Client: The target is a hemerythrin-like domain-containing protein from Bacillales: MGGPSLRQQHAHHAIHEGGLSGAISKTEEVEELLEAKEYEVARQAAEHLLEYWETRILSHADAEEDGFYQEMETKQPDLKDAVIRLARDHELMRIIVRDTKALLAREGLTPEVLRQLHALLVVNAVHSRDEERLLFGEA

The starting design is an antibody Fv, numbered sequentially along each chain: VH: QVQLVQSGAEVKKPGASVKVSCKGSGYSFAVRKIHWVRQAPGQRLEWIGEIYPLLGARKYNQKFKGRVTLTVDISASTAYMELSSLRSEDTAVYYCARFTQRQGLDIWGQGTLVTVSS VL: DVVMTQSPLSLPVTPGEPASISCRSSQSLVDSNGKNKLNWYLQKPGQSPQLLIYGASNRYSGVPDRFSGSGSGTDFTLKISRVEAEDVGVYYCMQGLQFPFTFGQGTKVEIK

Structure prediction before any mutation:
Amino acid sequence: MGGPSLRQQHAHHAIHEGGLSGAISKTEEVEELLEAKEYEVARQAAEHLLEYWETRILSHADAEEDGFYQEMETKQPDLKDAVIRLARDHELMRIIVRDTKALLAREGLTPEVLRQLHALLVVNAVHSRDEERLLFGEA
Amino acid sequence: QVQLVQSGAEVKKPGASVKVSCKGSGYSFAVRKIHWVRQAPGQRLEWIGEIYPLLGARKYNQKFKGRVTLTVDISASTAYMELSSLRSEDTAVYYCARFTQRQGLDIWGQGTLVTVSS
Amino acid sequence: DVVMTQSPLSLPVTPGEPASISCRSSQSLVDSNGKNKLNWYLQKPGQSPQLLIYGASNRYSGVPDRFSGSGSGTDFTLKISRVEAEDVGVYYCMQGLQFPFTFGQGTKVEIK
């Protein structure tokens, strides 16, 4: 019962839940600032949120691809397709973050930037659910 | 203007369920959390739980987990709280409130009285 | 659960006089960014709660400047510099740092 797989699942769930919870809170802050018409502060909050995506969430995604996914595939080779699909989710998030940073820098905190920030939340939530299901069994 | 409008008062018998609605307008409903809070007669306010409409993510006060279900209908901009296995102690006014990260529960619905009596 | 304790629980006042309400939490309400997650609400007779003060000291939009909040960590105070008739009702503090969010017992402010 004290085997690594239960601890690995719990640890991964906690990291993903904590990361997503933080992203939700920071996105809500951007929206709140816009509603208060504090436009420059909102823009700065959006920049910090994109840094949070890069330094907290995508950094963890990098670590998963460099270690955890390889371990799971080694233990269960039939997980190769699942690992590829989960790594693709990470690449989608990297693309969205990169493109959103460029858009924010060029055009400021537009409705399209906000839409991209919300899309990141959705992609991450779907990814985390699928990771739990595909790598640890049905949720 | 930002507004939350709740469904009308309910009278229920013990053991029944109640579903209270909360319709939001004047803001982007999908991206703001809705919290639920109740107040029994002469008692302090008691937090029930929250839901984030965009993701359907829910958190519940442990005292109500198992009896409360929070849902949303984004197309109708409406949140719902369902409380099952009602007891007389559940007689209270039930409020929905909008949550923002900086200001907390900033806009409240008008409240829905739920009376549980045999 | 974080316990919120208000004092006094009843506060009769004469219009024009100051009022002060204390709120104490069983744990620090300072979040990881250094912000105090403490709000004050007024529930007027027959009405839903309305936000007065957020983050311990920030007045919500439209709240008169006779209301002020102070304190940090575990000890917080709401002050009304000159109570008006429209200020009667029950005042609650709420912590929003940890789930479940919790409220104080309420302080009933009434005209004597």

How does it sit on the target?

Consultant: The prediction cannot place it reliably. Every structure and outcome we discuss is computed, with no assay behind it.

Client: Were the binder to carry leucine in place of heavy-chain Lys59, in CDR-H2, how would it fare?

Consultant: Likely worse than the start, which remains our baseline, the best design so far. A positive charge gives way to a hydrophobic side chain, but neither version has a dependable pose to explain the loss.

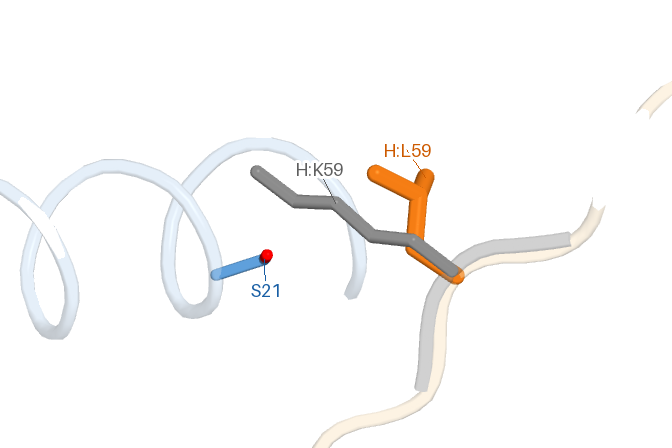
Leucine in place of heavy-chain Lys59 near target Ser21, with the old binder laid onto the new pose, the old side chain gray, the new one orange and the target residue blue. Dashes in these pictures mark polar contacts in a single prediction; only those that persist from model to model count as bonds in the text.

Client: How do you rate arginine in place of heavy-chain Gln101, in CDR-H3, for affinity?

Consultant: Negative, by the prediction, so glutamine stays. Arginine is longer and charged, but the binder's placement is still too uncertain to say why that hurts.

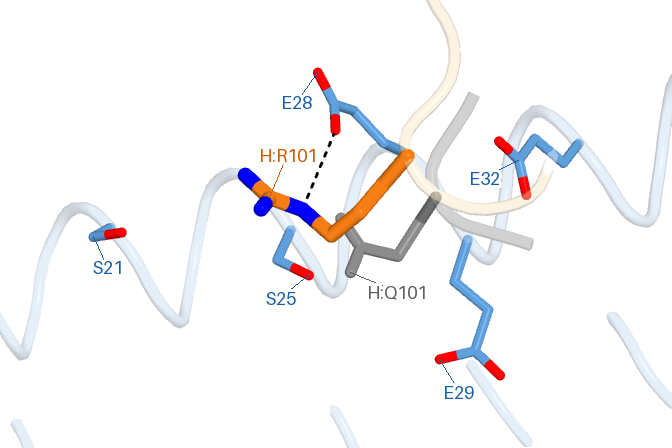
Arginine in place of heavy-chain Gln101, with target Ser21, Ser25, Glu28, Glu29 and Glu32.

Client: Is glutamate in place of heavy-chain Gln103, in the same loop, deleterious to binding?

Consultant: No, it is predicted to be a large advantage, and it becomes the baseline. The binder now takes a defined pose. Yet Glu103 makes no consistent contact with the target, so any benefit of its negative charge may be indirect.

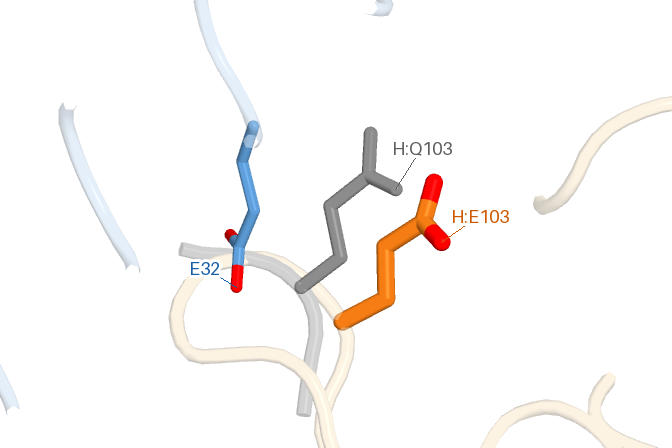
Glutamate in place of heavy-chain Gln103, with target Glu32.

Client: With methionine in place of heavy-chain Ala30, in CDR-H1, does the binder hold on more tightly?

Consultant: Seemingly not; its predicted grip loosens greatly, and the baseline stands. Neither side chain settles against the target. Elsewhere, heavy-chain Leu54 gains contact with target Leu121, and heavy-chain Arg98 forms a salt bridge with target Glu35. However, target Glu28 loses both its salt bridge with heavy-chain Lys33 and its contact with heavy-chain Tyr52. That suggests an unfavorable shift in how the binder sits.

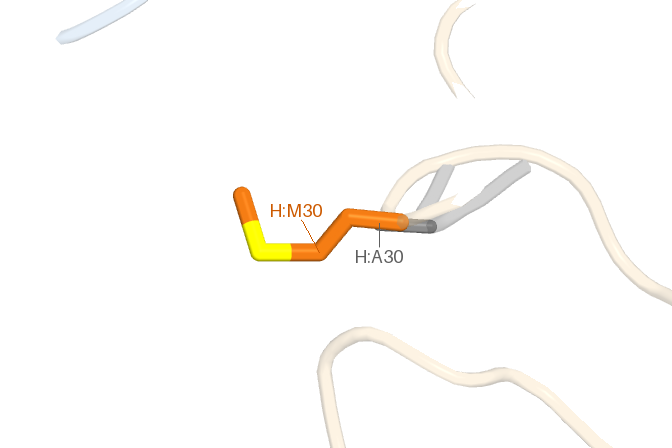
Methionine in place of heavy-chain Ala30, with no target residue near enough to draw.

Client: Take glutamine in place of Tyr52, serine in place of Thr100 and glutamine in place of Glu103, all heavy-chain. Which binds more tightly, this variant or the baseline?

Consultant: The variant, as modelled, and all three changes carry forward. In CDR-H2, Tyr52 lies against target Ile24, Glu28 and Leu121, while the slimmer glutamine keeps only Ile24. In CDR-H3, Ser100 hydrogen-bonds to target Glu32, where threonine simply rests against it. Position 103, back to its starting residue, still has no lasting contact.

Heavy-chain Ser28 also gains a hydrogen bond to target Glu31, and heavy-chain Val31 meets target Thr27 and Glu28. Meanwhile, heavy-chain Lys33 leaves target Glu28, and heavy-chain Leu54 leaves target His118. Closer engagement of CDR-H1 may explain the gain, but no single change can take the credit.

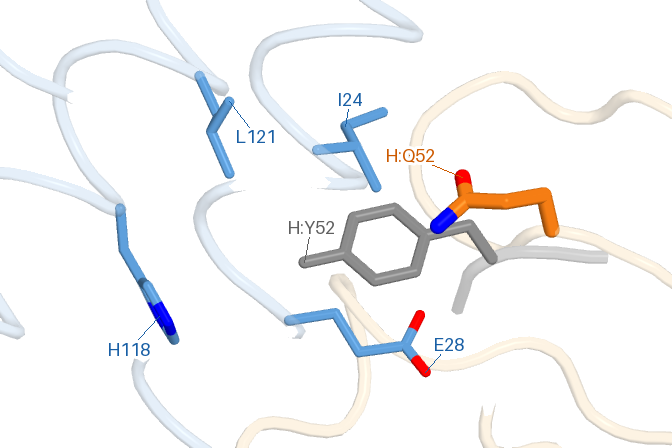
Glutamine in place of heavy-chain Tyr52, with target Ile24, Glu28, His118 and Leu121.

Client: On this baseline, would methionine in place of heavy-chain Ala30 be a step backward?

Consultant: No, a predicted step forward, and it joins the baseline. Alanine has no stable contact, whereas methionine reaches target His118, Leu121 and Val122, a largely hydrophobic helical patch suited to its flexible, nonpolar side chain. The same change thus has opposite effects in two backgrounds, presumably because the previous round brings the patch within reach.

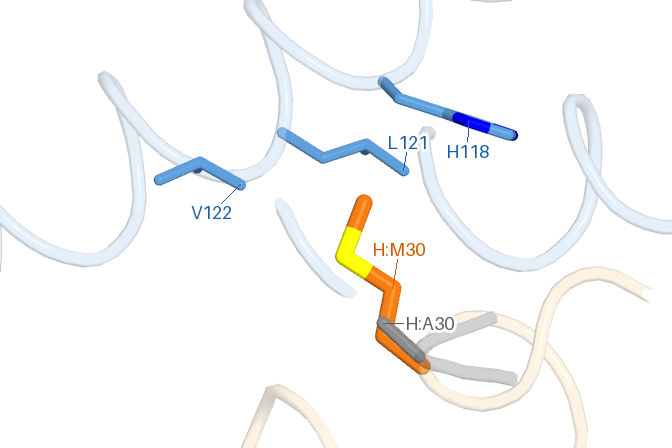
Methionine in place of heavy-chain Ala30, with target His118, Leu121 and Val122.

Client: How would the binder fare with phenylalanine in place of heavy-chain Tyr27, in CDR-H1?

Consultant: Likely on par with the baseline, which keeps tyrosine. Either ring only grazes target Glu35, so the hydroxyl appears to add little. A hydrogen bond from the backbone of heavy-chain Gln101 to target Glu32 drops out at no evident cost.

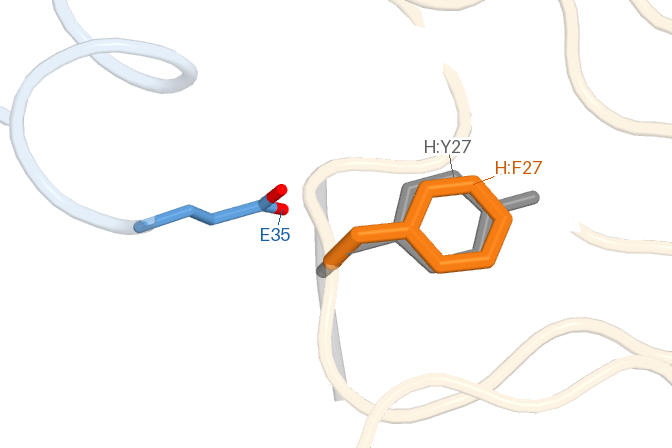
Phenylalanine in place of heavy-chain Tyr27, with target Glu35.

Client: Is isoleucine in place of heavy-chain Val31, also in CDR-H1, positive, negative or null for affinity?

Consultant: Null, as computed, so valine stays. Both branched side chains nestle against target Thr27 and Glu28. The longer isoleucine also reaches target His118, but an added contact need not bring an advantage.

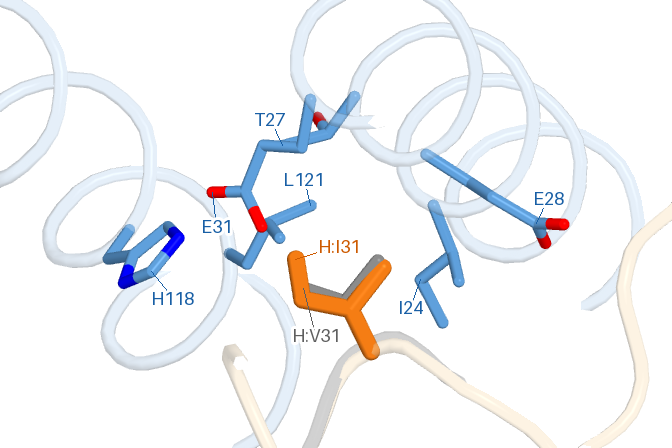
Isoleucine in place of heavy-chain Val31, with target residues including Thr27, Glu28 and His118.

Client: Does asparagine in place of heavy-chain Met30 harm binding?

Consultant: Yes, it is predicted to be deleterious, and methionine remains. Where methionine covers target His118, Leu121 and Val122, asparagine just brushes His118. Heavy-chain Val31 picks up contact with that histidine, apparently without compensating. A short polar amide seems a poor match for this patch.

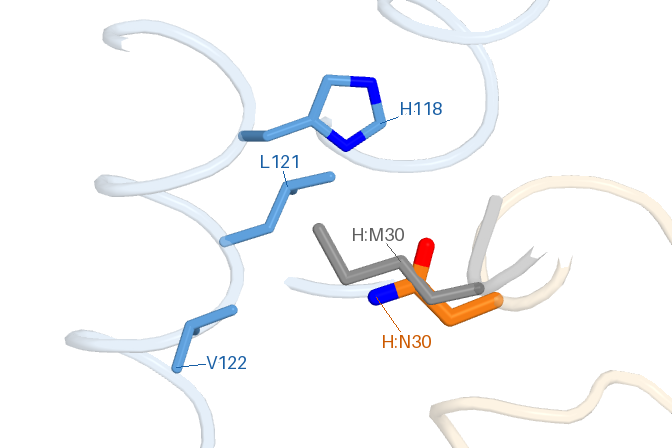
Asparagine in place of heavy-chain Met30, with target His118, Leu121 and Val122.

Client: Does tyrosine in place of heavy-chain Ser100 give a tighter hold?

Consultant: Seemingly not; the modelled grip is far looser, so serine stays. Tyrosine gives up serine's hydrogen bond to target Glu32, instead lying against Glu32 and Glu35 and hydrogen-bonding to the latter. Heavy-chain Arg32 switches its salt bridge from target Glu35 to Glu31, while heavy-chain Met30 and Val31 lose target Leu121 and Thr27, respectively. The bulky ring probably displaces the neighboring loop.

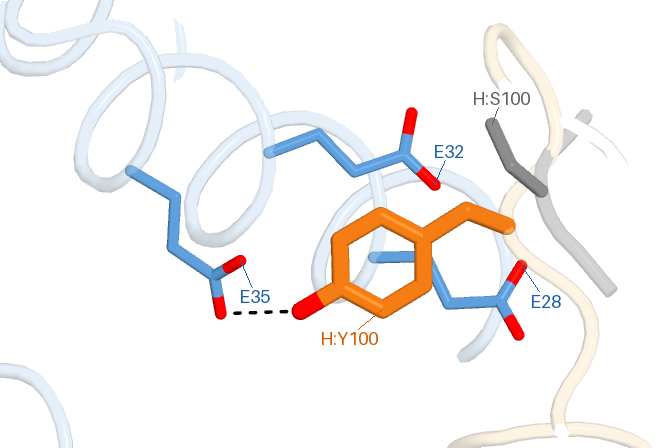
Tyrosine in place of heavy-chain Ser100, with target Glu28, Glu32 and Glu35.

Client: Compare the baseline with a heavy-chain variant carrying methionine in place of Tyr27, aspartate in place of Arg32 and histidine in place of Arg98. Which binds more tightly?

Consultant: The baseline, by a wide predicted margin. There, Arg32 in CDR-H1 and Arg98 in CDR-H3 both form salt bridges with target Glu35, which heavy-chain Tyr27 only skims. Arg32 also leans on target Glu28. The variant cannot be placed reliably at all. Removing positive charges and adding a negative one opposite an acidic surface is a plausible cause, though this round does not separate the changes.

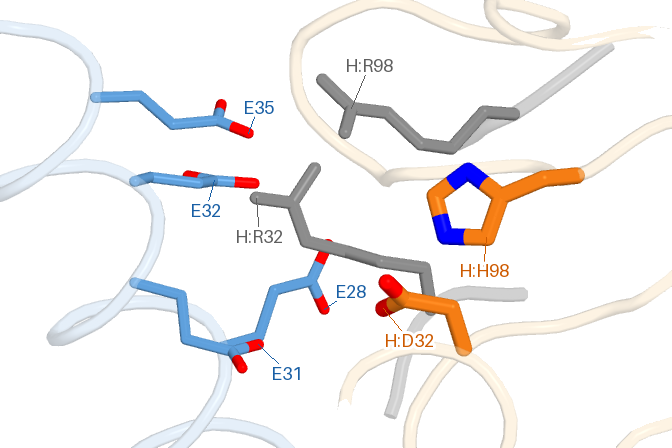
Aspartate in place of heavy-chain Arg32 and histidine in place of heavy-chain Arg98, with target Glu28, Glu31, Glu32 and Glu35.

Client: Would asparagine in place of Val31, tyrosine in place of Gln101 and lysine in place of Arg102, all heavy-chain, be a step backward?

Consultant: Yes, predicted binding worsens sharply, and none is kept. Gln101 fits against target Ser25 and Glu28, hydrogen-bonds to the side chain and backbone of Ser25, and uses its own backbone to bond to target Glu28 and Glu32. Tyrosine retains only the backbone bond to Glu28. Asn31 stays against target Thr27 but trades contact with Glu28 for hydrogen bonds to target Glu31 and the Ile24 backbone. Position 102, in CDR-H3, is peripheral either way.

Elsewhere, heavy-chain Ser28 loses its bond to target Glu31, and heavy-chain Gln52 leaves target Ile24. New contacts, including a salt bridge from heavy-chain Arg32 to target Glu31, do not rescue the variant. Losing the Gln101 network may matter most, but that is an inference from a combined change.

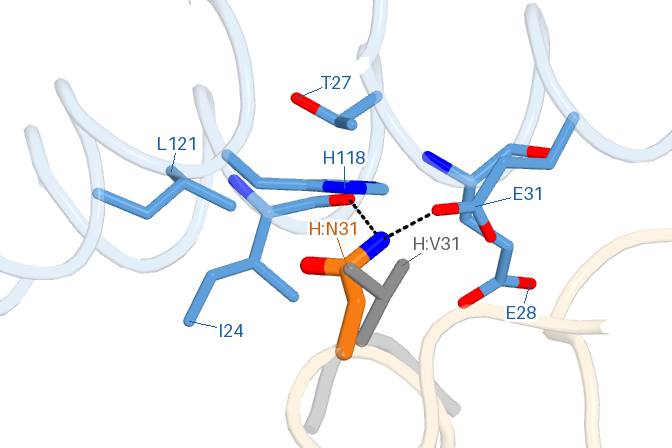
Asparagine in place of heavy-chain Val31, with target residues including Ile24, Thr27, Glu28 and Glu31.

Client: Were the binder to carry arginine in place of heavy-chain Ser28, in CDR-H1, how would it do?

Consultant: Likely worse, leaving the baseline as it is. Serine hydrogen-bonds to target Glu31 and His118. Arginine lies along both but bonds only to the histidine, forming no salt bridge with the glutamate. A well-placed hydroxyl seems more useful here than a positive charge.

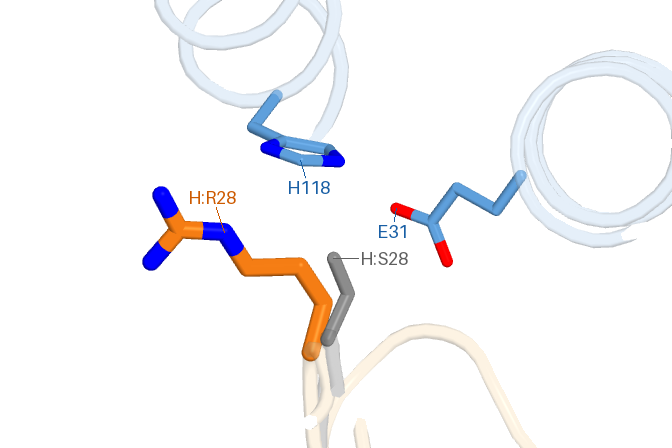
Arginine in place of heavy-chain Ser28, with target Glu31 and His118.

Client: And how do you rate threonine in place of heavy-chain Ser28?

Consultant: Null for predicted affinity, so serine stays. Threonine preserves both hydrogen bonds and adds some packing against target His118. That fits the idea that a small hydroxyl side chain is what counts.

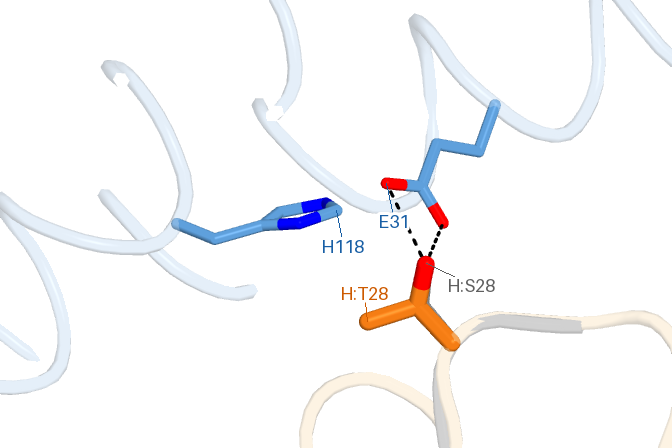
Threonine in place of heavy-chain Ser28, with target Glu31 and His118.

Client: Is it deleterious to combine asparagine in place of Ser28, alanine in place of Leu55 and lysine in place of Gln101, all heavy-chain?

Consultant: Yes, binding is expected to weaken, and the baseline holds. Asn28 keeps the hydrogen bonds to target Glu31 and His118 and rests against both. In CDR-H2, Leu55 covers target Leu20, Ser21 and Ile24, whereas alanine scarcely reaches Ile24. Lys101 keeps its backbone bonds but loses target Ser25, and heavy-chain Val31 parts from target Glu28. Lost hydrophobic packing or the lost Ser25 bonds could each contribute.

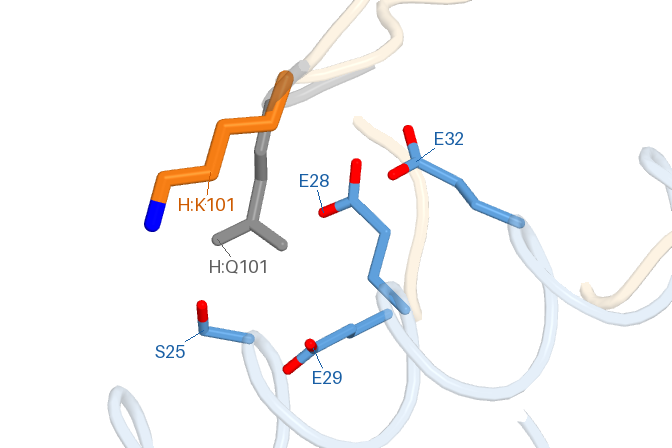
Lysine in place of heavy-chain Gln101, with target Ser25, Glu28, Glu29 and Glu32.

Client: Does arginine in place of heavy-chain Phe99, in CDR-H3, tighten the hold?

Consultant: Seemingly not; the computed grip stays similar, and phenylalanine remains. Each makes only glancing contact with target Glu28. The added charge finds no salt bridge, which may be why it gains nothing.

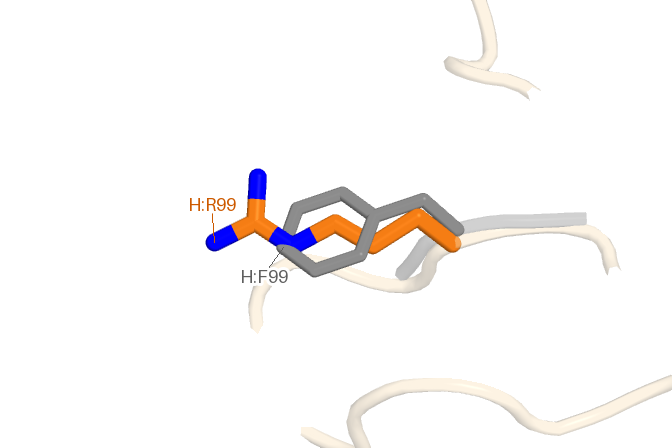
Arginine in place of heavy-chain Phe99, with no target residue near enough to draw.

Client: Consider proline in place of heavy-chain Ser28, lysine in place of heavy-chain Gln101 and lysine in place of light-chain Gln98. Does this variant or the baseline bind more tightly?

Consultant: The baseline does, according to the prediction. Proline touches target Glu31 and His118 but cannot supply serine's hydrogen bonds. Heavy-chain Lys101 again loses target Ser25, keeping just a backbone bond to target Glu28. Light-chain position 98, in CDR-L3, has no persistent contact with either side chain. The missing hydrogen bonds are a reasonable explanation, though the blame cannot be divided.

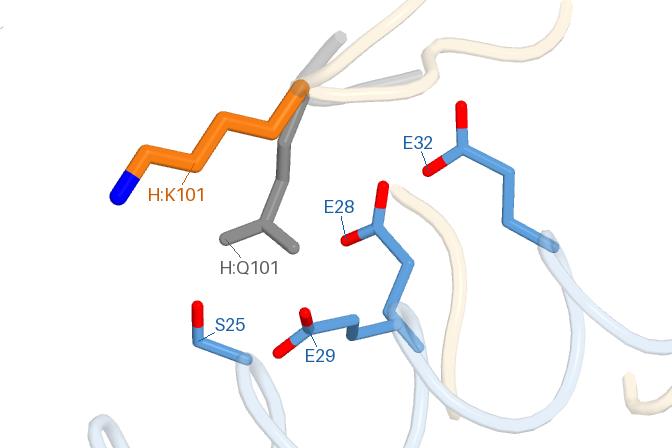
Lysine in place of heavy-chain Gln101 in this combination, with target Ser25, Glu28, Glu29 and Glu32.

Client: Which design ranks best overall?

Consultant: The one with methionine in place of Ala30, glutamine in place of Tyr52 and serine in place of Thr100, all heavy-chain. It ranks far above the start and has a confidently predicted interface: VH: QVQLVQSGAEVKKPGASVKVSCKGSGYSFMVRKIHWVRQAPGQRLEWIGEIQPLLGARKYNQKFKGRVTLTVDISASTAYMELSSLRSEDTAVYYCARFSQRQGLDIWGQGTLVTVSS VL: DVVMTQSPLSLPVTPGEPASISCRSSQSLVDSNGKNKLNWYLQKPGQSPQLLIYGASNRYSGVPDRFSGSGSGTDFTLKISRVEAEDVGVYYCMQGLQFPFTFGQGTKVEIK

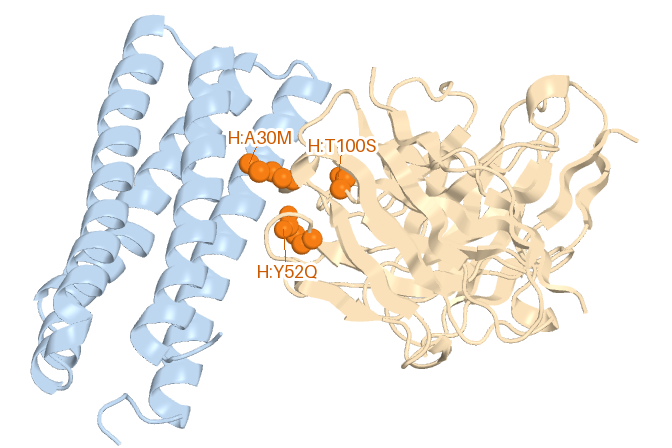
The whole final complex, with the target pale blue, the binder pale orange and the side chains that differ from the start as orange spheres.

Client: What does this target want from a binder?

Consultant: The predictions favor heavy-chain loops that match both the hydrophobic and the acidic parts of a helical surface. For the hydrophobic part, they favor sizeable nonpolar side chains: Met30 on target His118, Leu121 and Val122, provided the pose lets it reach; Leu54 on target Ile24, Leu121 and Ala125; and Leu55 on target Leu20, Ser21 and Ile24. Heavy-chain Gln52 adds contact with target Ile24, and valine or isoleucine serves at heavy-chain position 31.

For the acidic part, they favor heavy-chain Arg32 and Arg98 paired with target Glu35, which also has the like-charged heavy-chain Asp106 nearby. Hydrogen bonds complete the heavy-chain interface: serine or threonine at 28 for target Glu31 and His118, serine at 100 for target Glu32, and glutamine at 101 for target Ser25. Every variant replacing that glutamine ranks lower, though most carry other changes too.

On the heavy chain, the predictions argue against a short polar residue at 30, a bulky ring at 100, and combinations that strip away the paired arginines. Nor do they reward adding positive charge simply because the target is acidic: arginine brings nothing at 99 and does worse at 28 and 101.